# Fitting a minibinder to a DUF2284 domain protein

A surface that mixes oily side chains, charged groups and exposed backbone poses several chemical problems at once. A binder must cover the nonpolar patches, accommodate the charges and replace the hydrogen bonds that water would otherwise make, all while holding its own fold. The DUF2284 domain-containing protein from Intestinimonas timonensis presents such a surface, formed largely from loops, and the binder here is a helical protein of 63 residues.

Target sequence: MPYSVEALEQEVSVSRYLKECVDVEQFLGYCQACENYGKRWPCPPYAFQPRQLWKQYKRLHLFARILCPSSDETLTGLLKGMRAEKEKLMTELLVLERRKPGDLALSAGSCALCGDDCTRPHGARCRHPEKMRQSIEALGGDVEKTMELYFHRPIVWVKNGEVPSYLTLVGGLLLK

Starting binder sequence: MDEFLESLRKESRKMTDKEFEKKKDEYLEILKEYFKENDIDSSDPEVFAIVAYRVLGYPPELQ

In silico complex, binder last:
Amino acid sequence: MPYSVEALEQEVSVSRYLKECVDVEQFLGYCQACENYGKRWPCPPYAFQPRQLWKQYKRLHLFARILCPSSDETLTGLLKGMRAEKEKLMTELLVLERRKPGDLALSAGSCALCGDDCTRPHGARCRHPEKMRQSIEALGGDVEKTMELYFHRPIVWVKNGEVPSYLTLVGGLLLK
Amino acid sequence: MDEFLESLRKESRKMTDKEFEKKKDEYLEILKEYFKENDIDSSDPEVFAIVAYRVLGYPPELQ
């Protein structure tokens, strides 16, 4: 098996999460430096205010996936696995979202549905609105703090093309 | 999204983007009625905007 997956979940109040993990201005600054800013539909800038969006919800259900590579896994293979596990998690979150009107799924990372061909730079509608979702970090949530505070699992970032000890995906569901 | 929202999304995608622009307000009113029927707080303009965005494929104009 090329990697194992550990599934973790935790539910927290949005009021606590806003205090501990959300800094919309800081993360907007980070997003503005990103090559995808204004170029992918789920990325900032938005026609809504992220802080006000968070405030409309009472609970945040966090879903984490920890991918641990086997000893002979390559970085390319692990990243391919991460994309597959991200898609699986998003499918699960979208099922949960459909159960209750008003609940909102949050993706585990940036959108890659259309590769380099997102319609946002051309002003045309998203091709996959049924799957396109904002991520926690795009709405100002600090996923590194999130993993530390609620799961006690530091995020390991890929460095120098080396295979990390594990990869982390963090998605969520906003609950009324 | 429930079955109604998915059928609304599919209907809106049958037309060109230019045709859709002419009908966008009609779709936004349909979504407002959906919010009322499902007891989703209509005073939540940010939630309405993001649901409209996820159903129609780009953000509505906010007032």

Every structure and every change in binding described here comes from computation, with none measured in the laboratory. Each step mutates the best design so far, called the reference, and is compared with it. All mutations are in the binder.

## Step 1: arginine 13 to methionine, aspartate 44 to serine, glutamate 46 to aspartate

Arg13, in the first helix, lies against the target's like-charged Arg125 and hydrogen-bonds to the backbone of Cys126. The loop residue Asp44 touches target Gln56, while Glu46, in the third helix, meets Phe48, Gln49, Gln52 and Leu53.

Together the mutations are predicted to strengthen binding, and this design becomes the reference. Met13 rests on target Arg125 and Pro129, Ser44 hydrogen-bonds to Gln56, and Asp46 to the backbone of Gln49. The binder's Asp17 switches its salt bridge from Arg125 to Arg127. Relief of charge repulsion and the new hydrogen bonds may all contribute, but their shares cannot be separated.

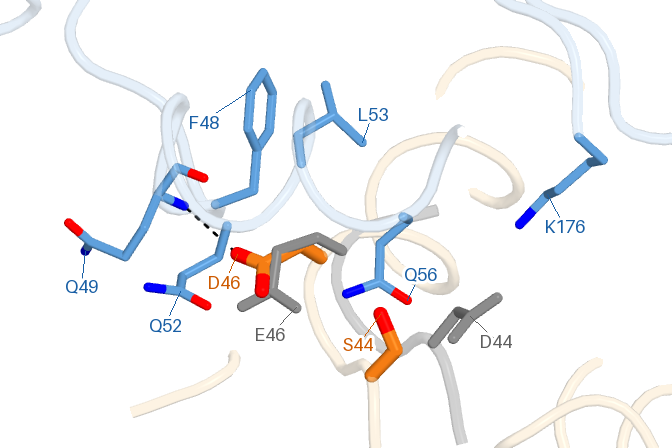
Glutamate 46 to aspartate and aspartate 44 to serine are shown near target Phe48, Gln49 and Gln56, with old side chains gray, new ones orange and target residues blue. These views use one predicted model apiece and draw its polar contacts as dashes; the description keeps to bonds found in a majority of the models.

## Step 2: isoleucine 50 to leucine

Ile50 extends from the third helix into a nonpolar patch formed by target Phe48, Leu53 and Leu104.

The predicted effect is negative, so isoleucine stays. Leucine keeps Leu53 and Leu104 but loses Phe48, and the binder's Arg54 loses its hydrogen bond to the backbone of target Asp103. The two side chains are isomers, which suggests that the position of the branch matters to the fit.

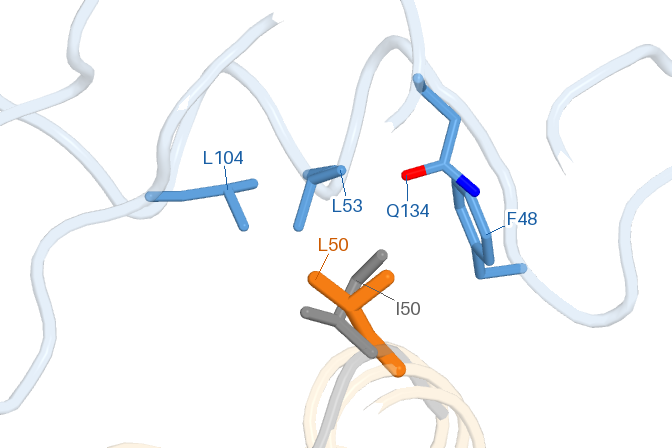
Isoleucine 50 to leucine is shown with target Phe48, Leu53, Leu104 and Gln134.

## Step 3: arginine 9 to glutamate

Arg9, in the first helix, lies against target Pro129 and Glu130.

Reversing its charge is predicted to weaken binding, and the mutation is dropped. The variant has no reliably modelled position on the target. A plausible cause is repulsion between the new carboxylate and Glu130.

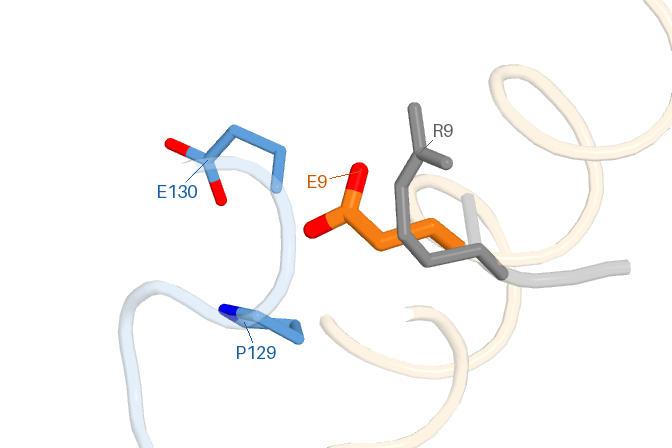
Arginine 9 to glutamate is shown beside target Pro129 and Glu130.

## Step 4: alanine 49 to methionine, arginine 54 to isoleucine, tyrosine 58 to phenylalanine

In the third helix, Ala49 touches target Phe48, and Arg54 forms a salt bridge with Glu97 and a hydrogen bond to the backbone of Asp103, despite lying close to Arg133. Tyr58, in the following loop, rests on target Arg125.

The predicted effect is strongly negative, and the reference stands. No convincing arrangement of the complex emerges. Isoleucine cannot make the polar bonds of Arg54, and methionine may crowd Phe48, but no single mutation can be blamed.

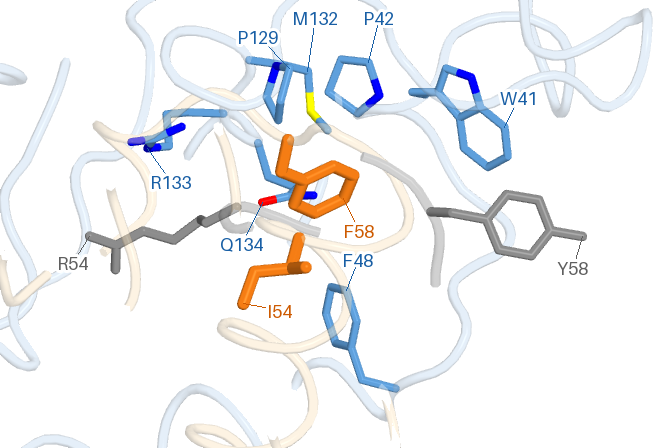
Arginine 54 to isoleucine and tyrosine 58 to phenylalanine are overlaid on the reference pose near target Trp41, Met132, Arg133 and Gln134.

## Step 5: alanine 49 to proline

Here Ala49, whose methyl group meets target Phe48, changes alone.

Proline is predicted to weaken binding and is discarded. The binder's placement becomes uncertain. Proline lacks the amide hydrogen that a helix uses for its internal bonds, so it probably distorts a helix that supplies much of the interface.

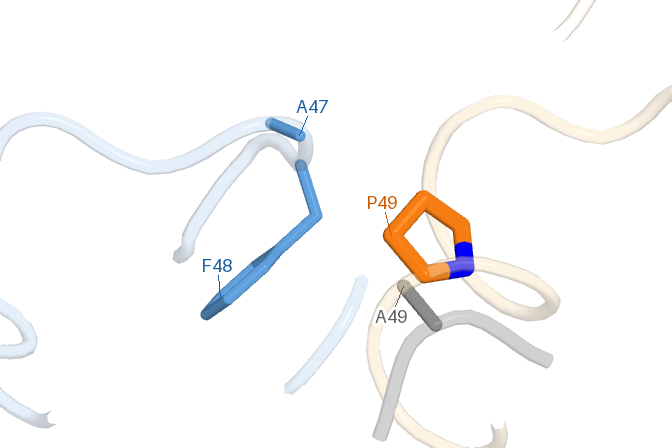
Alanine 49 to proline is shown with target Ala47 and Phe48.

## Step 6: glycine 57 to methionine

Gly57 sits just beyond the third helix, where its backbone hydrogen-bonds to the backbone of target Cys126.

This mutation is predicted to weaken binding greatly, so glycine remains. The complex can no longer be modelled with confidence. Backbones must approach closely to pair, and a side chain may obstruct that approach or disfavor a turn that glycine adopts easily.

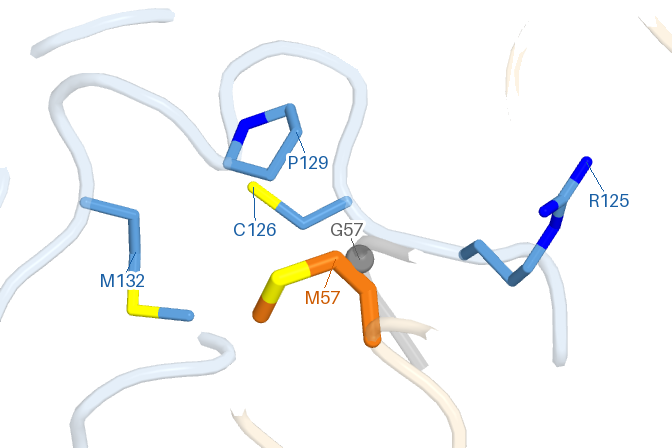
Glycine 57 to methionine is shown among target Arg125, Cys126, Pro129 and Met132.

## Step 7: serine 44 to histidine

Ser44, in the loop before the third helix, hydrogen-bonds to target Gln56.

The predicted effect of histidine is negative, and serine is kept. The ring touches Gln56 without making the hydrogen bond, and the binder's Asp46 loses contact with target Leu53. A small hydroxyl side chain appears to suit this edge better than a bulkier ring.

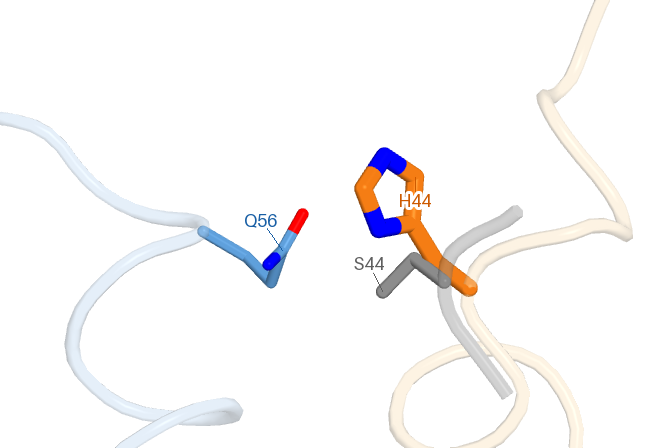
Serine 44 to histidine is shown beside target Gln56.

## Step 8: alanine 49 to serine

This mutation adds a hydroxyl to Ala49, the helical residue facing target Phe48.

Binding is predicted to weaken, and the reference is unchanged. Ser49 still touches Phe48, although the binder's Pro59 loses target Ala47. The hydroxyl gains no hydrogen bond to the target, and serine favors helices less than alanine does; either could account for the cost.

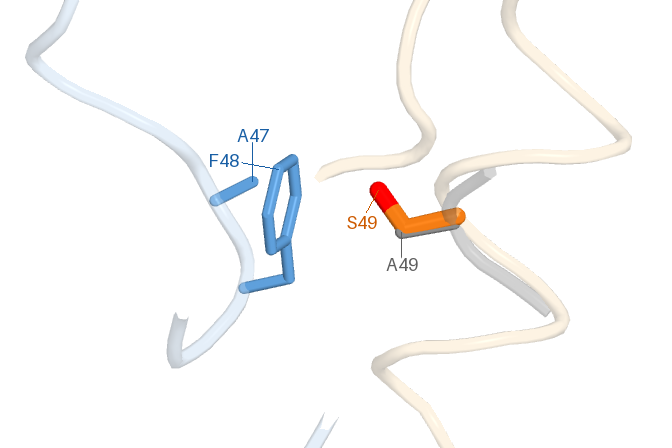
Alanine 49 to serine is shown with target Ala47 and Phe48.

## Step 9: glycine 57 to aspartate

Gly57, the backbone partner of target Cys126, now receives a short acidic side chain.

The predicted effect is strongly negative, and aspartate is not retained. No dependable binding geometry is found, even with target Arg125 and Arg127 nearby to offer opposite charge. Since methionine also fares badly, the likely difficulty is having any side chain here.

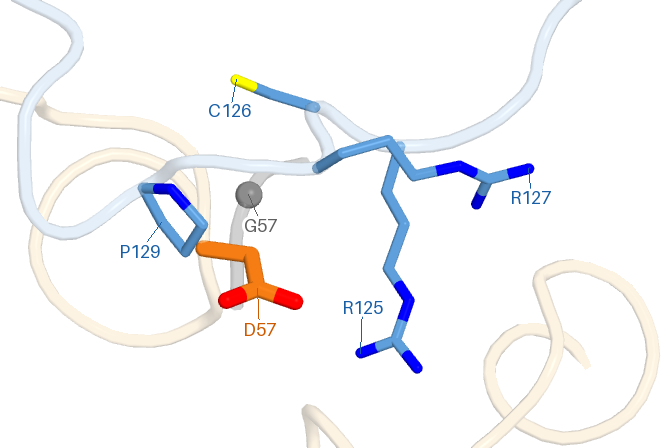
Glycine 57 to aspartate is overlaid on the reference pose beside target Arg125, Cys126, Arg127 and Pro129.

## Step 10: methionine 15 to phenylalanine

Met15 lies in the loop between the first two helices and hydrogen-bonds through its backbone to target Arg125.

Phenylalanine is predicted to weaken binding, so it is set aside. The hydrogen bond survives, and the contacts do not explain the result. The rigid ring may fit less well within the binder itself.

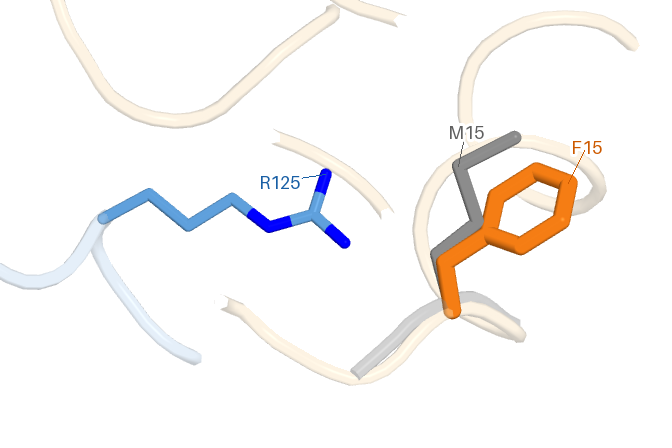
Methionine 15 to phenylalanine is shown near target Arg125.

## Step 11: phenylalanine 20 to glutamate, arginine 54 to histidine, leucine 56 to glutamate

Phe20, in the second helix, lies against target Arg125, which Leu56, in the third, only grazes. Arg54 bonds to target Glu97 and the backbone of Asp103.

The combination is predicted to weaken binding sharply and is abandoned. Its position on the target is unresolved. Histidine is shorter than arginine and mostly neutral, while two charges replacing hydrophobic residues could unsettle the fold. These possibilities remain entangled.

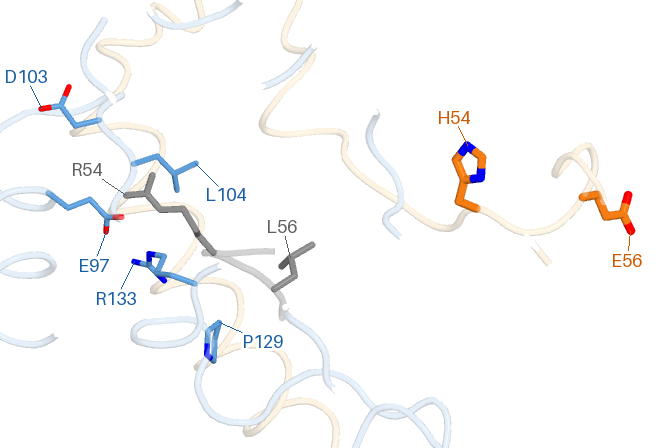
Arginine 54 to histidine and leucine 56 to glutamate are overlaid on the reference pose near target Glu97, Asp103, Pro129 and Arg133.

## Step 12: methionine 15 to leucine, lysine 22 to glutamate, tyrosine 27 to leucine, valine 47 to isoleucine

The backbone of Met15 bonds to target Arg125, and Val47, in the third helix, touches Gln56. Lys22 and Tyr27, in the second helix, have no lasting contact with the target.

The predicted effect is positive, and all four mutations enter the reference. Leu15 preserves the backbone bond, and Ile47 reaches target Tyr57 as well as Gln56. The binder's Asp46 gains Gln52, and its Tyr53 hydrogen-bonds to the backbone of target Ala47. The third helix may be better seated, though which mutation is responsible is unknown.

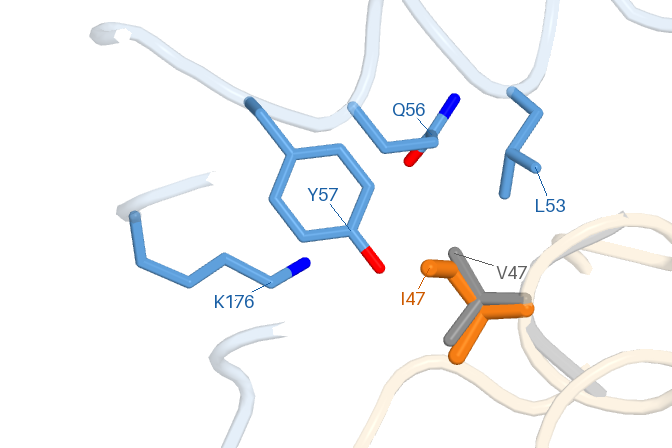
Valine 47 to isoleucine is shown with target Leu53, Gln56, Tyr57 and Lys176.

## Step 13: serine 12 to alanine, aspartate 25 to lysine, isoleucine 47 to valine, alanine 49 to valine

Ser12, in the first helix, bonds to target Arg125 through both backbone and side chain. Asp25, in the second, makes no consistent target contact. Ile47 touches target Gln56 and Tyr57, and Ala49 touches Ala47 and Phe48.

This set is predicted to weaken binding, and none of it is carried forward. Ala12 keeps only the backbone bond, Val47 loses Tyr57, and Val49 retains alanine's partners. The bond from binder Tyr53 to target Ala47 also disappears. The lost hydrogen bonds offer a reasonable explanation without singling out one mutation.

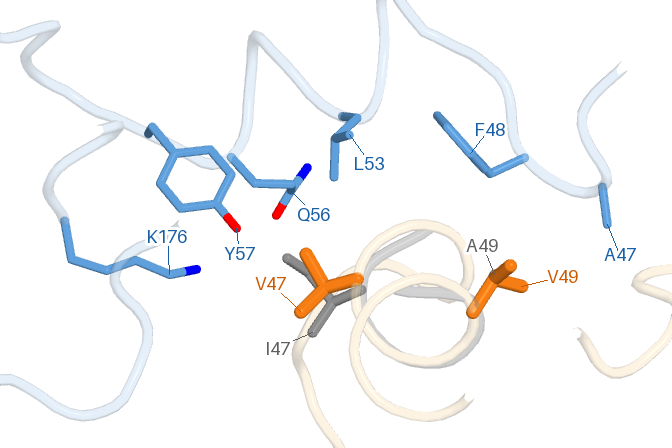
Isoleucine 47 to valine and alanine 49 to valine are shown near target Ala47, Phe48, Gln56 and Tyr57.

## Step 14: arginine 54 to aspartate

Arg54, which pairs with target Glu97 and bonds to the backbone of Asp103, now changes alone.

The predicted effect is large and negative, so arginine stays. The model gives no trustworthy placement for the variant. Aspartate might seem suited to nearby target Arg133, but it is short and would repel Glu97. Like isoleucine and histidine, it lacks the long, positively charged hydrogen-bond donor that this position seems to need.

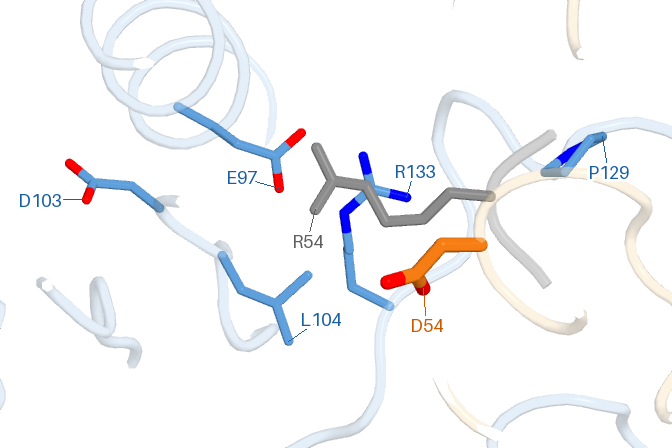
Arginine 54 to aspartate is shown with target Glu97, Asp103, Leu104 and Arg133.

## Step 15: leucine 28 to phenylalanine

Leu28 belongs to the second helix and has no persistent contact with the target.

The mutation is predicted to strengthen binding and joins the reference. Phe28 also stays clear of the target, and the interface gains nothing, so contacts cannot account for the improvement. Better packing among the binder's helices is one possibility.

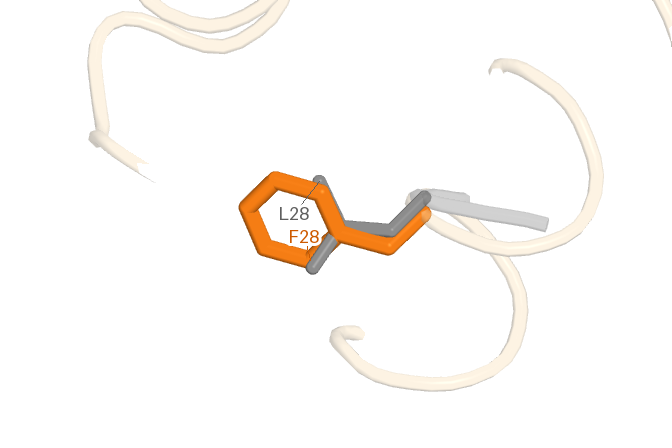
Leucine 28 to phenylalanine is shown with no target residue close enough to draw.

## Step 16: serine 43 to phenylalanine, isoleucine 47 to valine

Ser43, in the loop before the third helix, does not regularly touch the target. In the current reference, Ile47 rests on target Gln56.

For this pair the predicted effect is positive, and both are adopted. Phe43 makes no lasting target contact, while Val47 meets Gln56 and Tyr57. Binder Asp2 gains target Pro101 and Ile50 gains Gln134, although Arg54 loses its bond to Asp103. A small shift in seating may be responsible. Valine at 47 has now appeared in both favorable and unfavorable sets, so its own effect is unsettled.

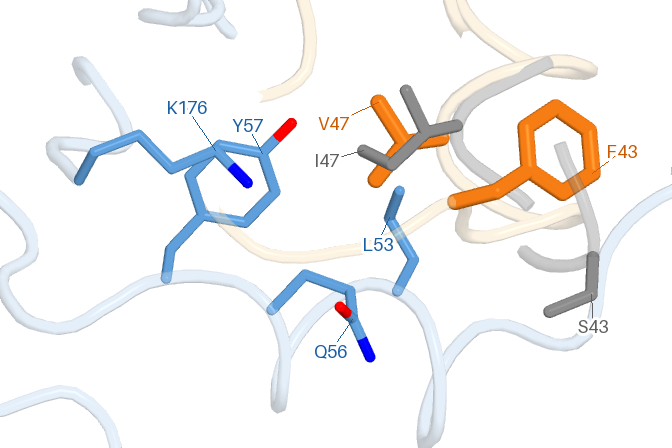
Isoleucine 47 to valine and serine 43 to phenylalanine are shown with target Leu53, Gln56, Tyr57 and Lys176.

## Step 17: leucine 15 to glutamate

Leu15, like the methionine before it, uses its backbone to hydrogen-bond to target Arg125.

Glutamate is predicted to weaken binding greatly, and leucine is kept. The backbone bond persists, but no salt bridge forms, and binder Tyr53 loses both its packing and its hydrogen bond with target Ala47. Taken with the phenylalanine result, this suggests that an aliphatic side chain here supports the binder's shape.

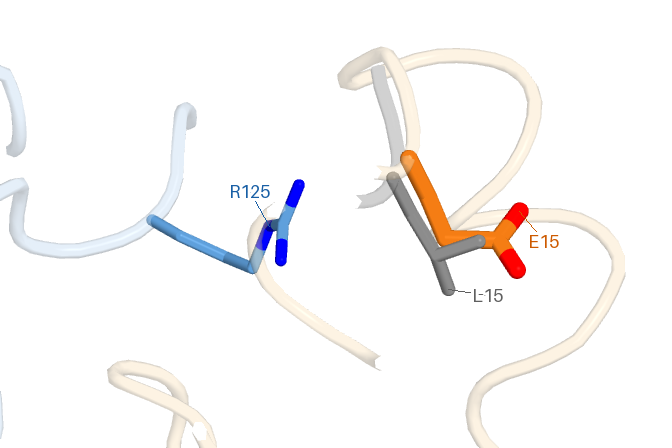
Leucine 15 to glutamate is shown near target Arg125.

## Step 18: arginine 9 to alanine, aspartate 46 to glutamate, tyrosine 58 to phenylalanine, leucine 62 to arginine

Arg9 lies against target Pro129 and Glu130. Asp46 touches Phe48, Gln52 and Leu53 and bonds to the backbone of Gln49. In the binder's closing loop, Tyr58 rests on target Trp41 and Arg125, and Leu62 on Ala47.

The predicted effect is strongly negative, leaving the reference in place. Ala9 falls out of contact, and Glu46 keeps the packing but loses the hydrogen bond. Phe58 retains its partners and adds target Ala124, while Arg62 still touches Ala47. The losses at 9 and 46 are plausible causes, though neither is isolated.

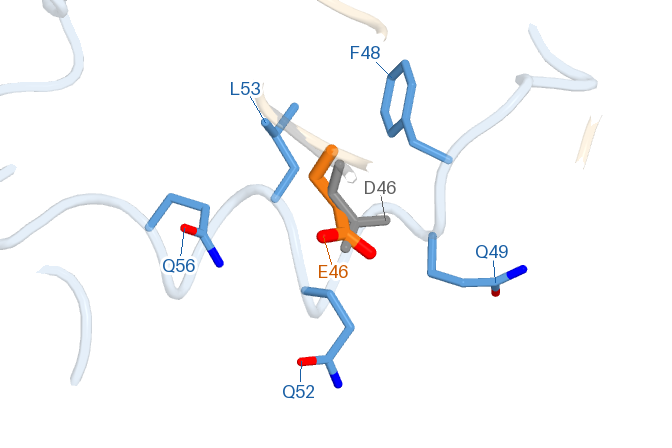
Aspartate 46 to glutamate is shown with target Phe48, Gln49, Gln52, Leu53 and Gln56.

## The resulting design

The best design is the one from step 16, which is predicted to bind far more strongly than the start and has a confidently modelled interface. It carries Met13, Leu15, Glu22, Leu27, Phe28, Phe43, Ser44 and Asp46, with position 47 back at valine.

Final binder sequence: MDEFLESLRKESMKLTDKEFEEKKDELFEILKEYFKENDIDSFSPDVFAIVAYRVLGYPPELQ

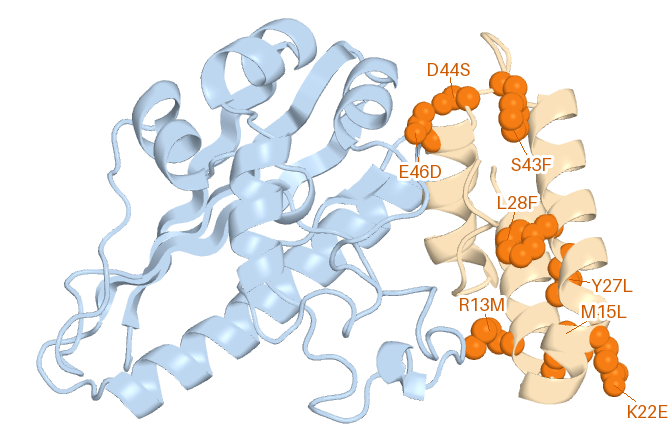
The whole final complex is shown with the target pale blue, the binder pale orange and the side chains that differ from the start as orange spheres.

## What this target wants from a binder

The predictions favor an interface built around the binder's third helix. Isoleucine at 50 fits the patch around target Phe48, Leu53 and Leu104, with alanine at 49 beside Phe48. Tyr53, never varied, spreads across target Trp41, Tyr46, Ala47, Phe48 and Met132. Arginine at 54 supplies the reach and charge to pair with Glu97. At the helix entrance, the favored design uses short polar residues, Ser44 and Asp46, facing target Gln56 and the backbone of Gln49, while position 47 accommodates valine or isoleucine.

Along the target loop from Arg125 to Glu130, the predictions favor glycine at 57 for backbone pairing with Cys126, arginine at 9 near Glu130, and an aliphatic residue at 15. Ser12, Met13 and Asp17 complete this contact, though their separate contributions are untested. Away from the target, phenylalanine is favored at 28, perhaps by supporting the fold.

The predictions disfavor side chains at 57, acidic residues at 9, 15 and 54, proline or serine at 49, leucine at 50, and the rings of phenylalanine at 15 and histidine at 44.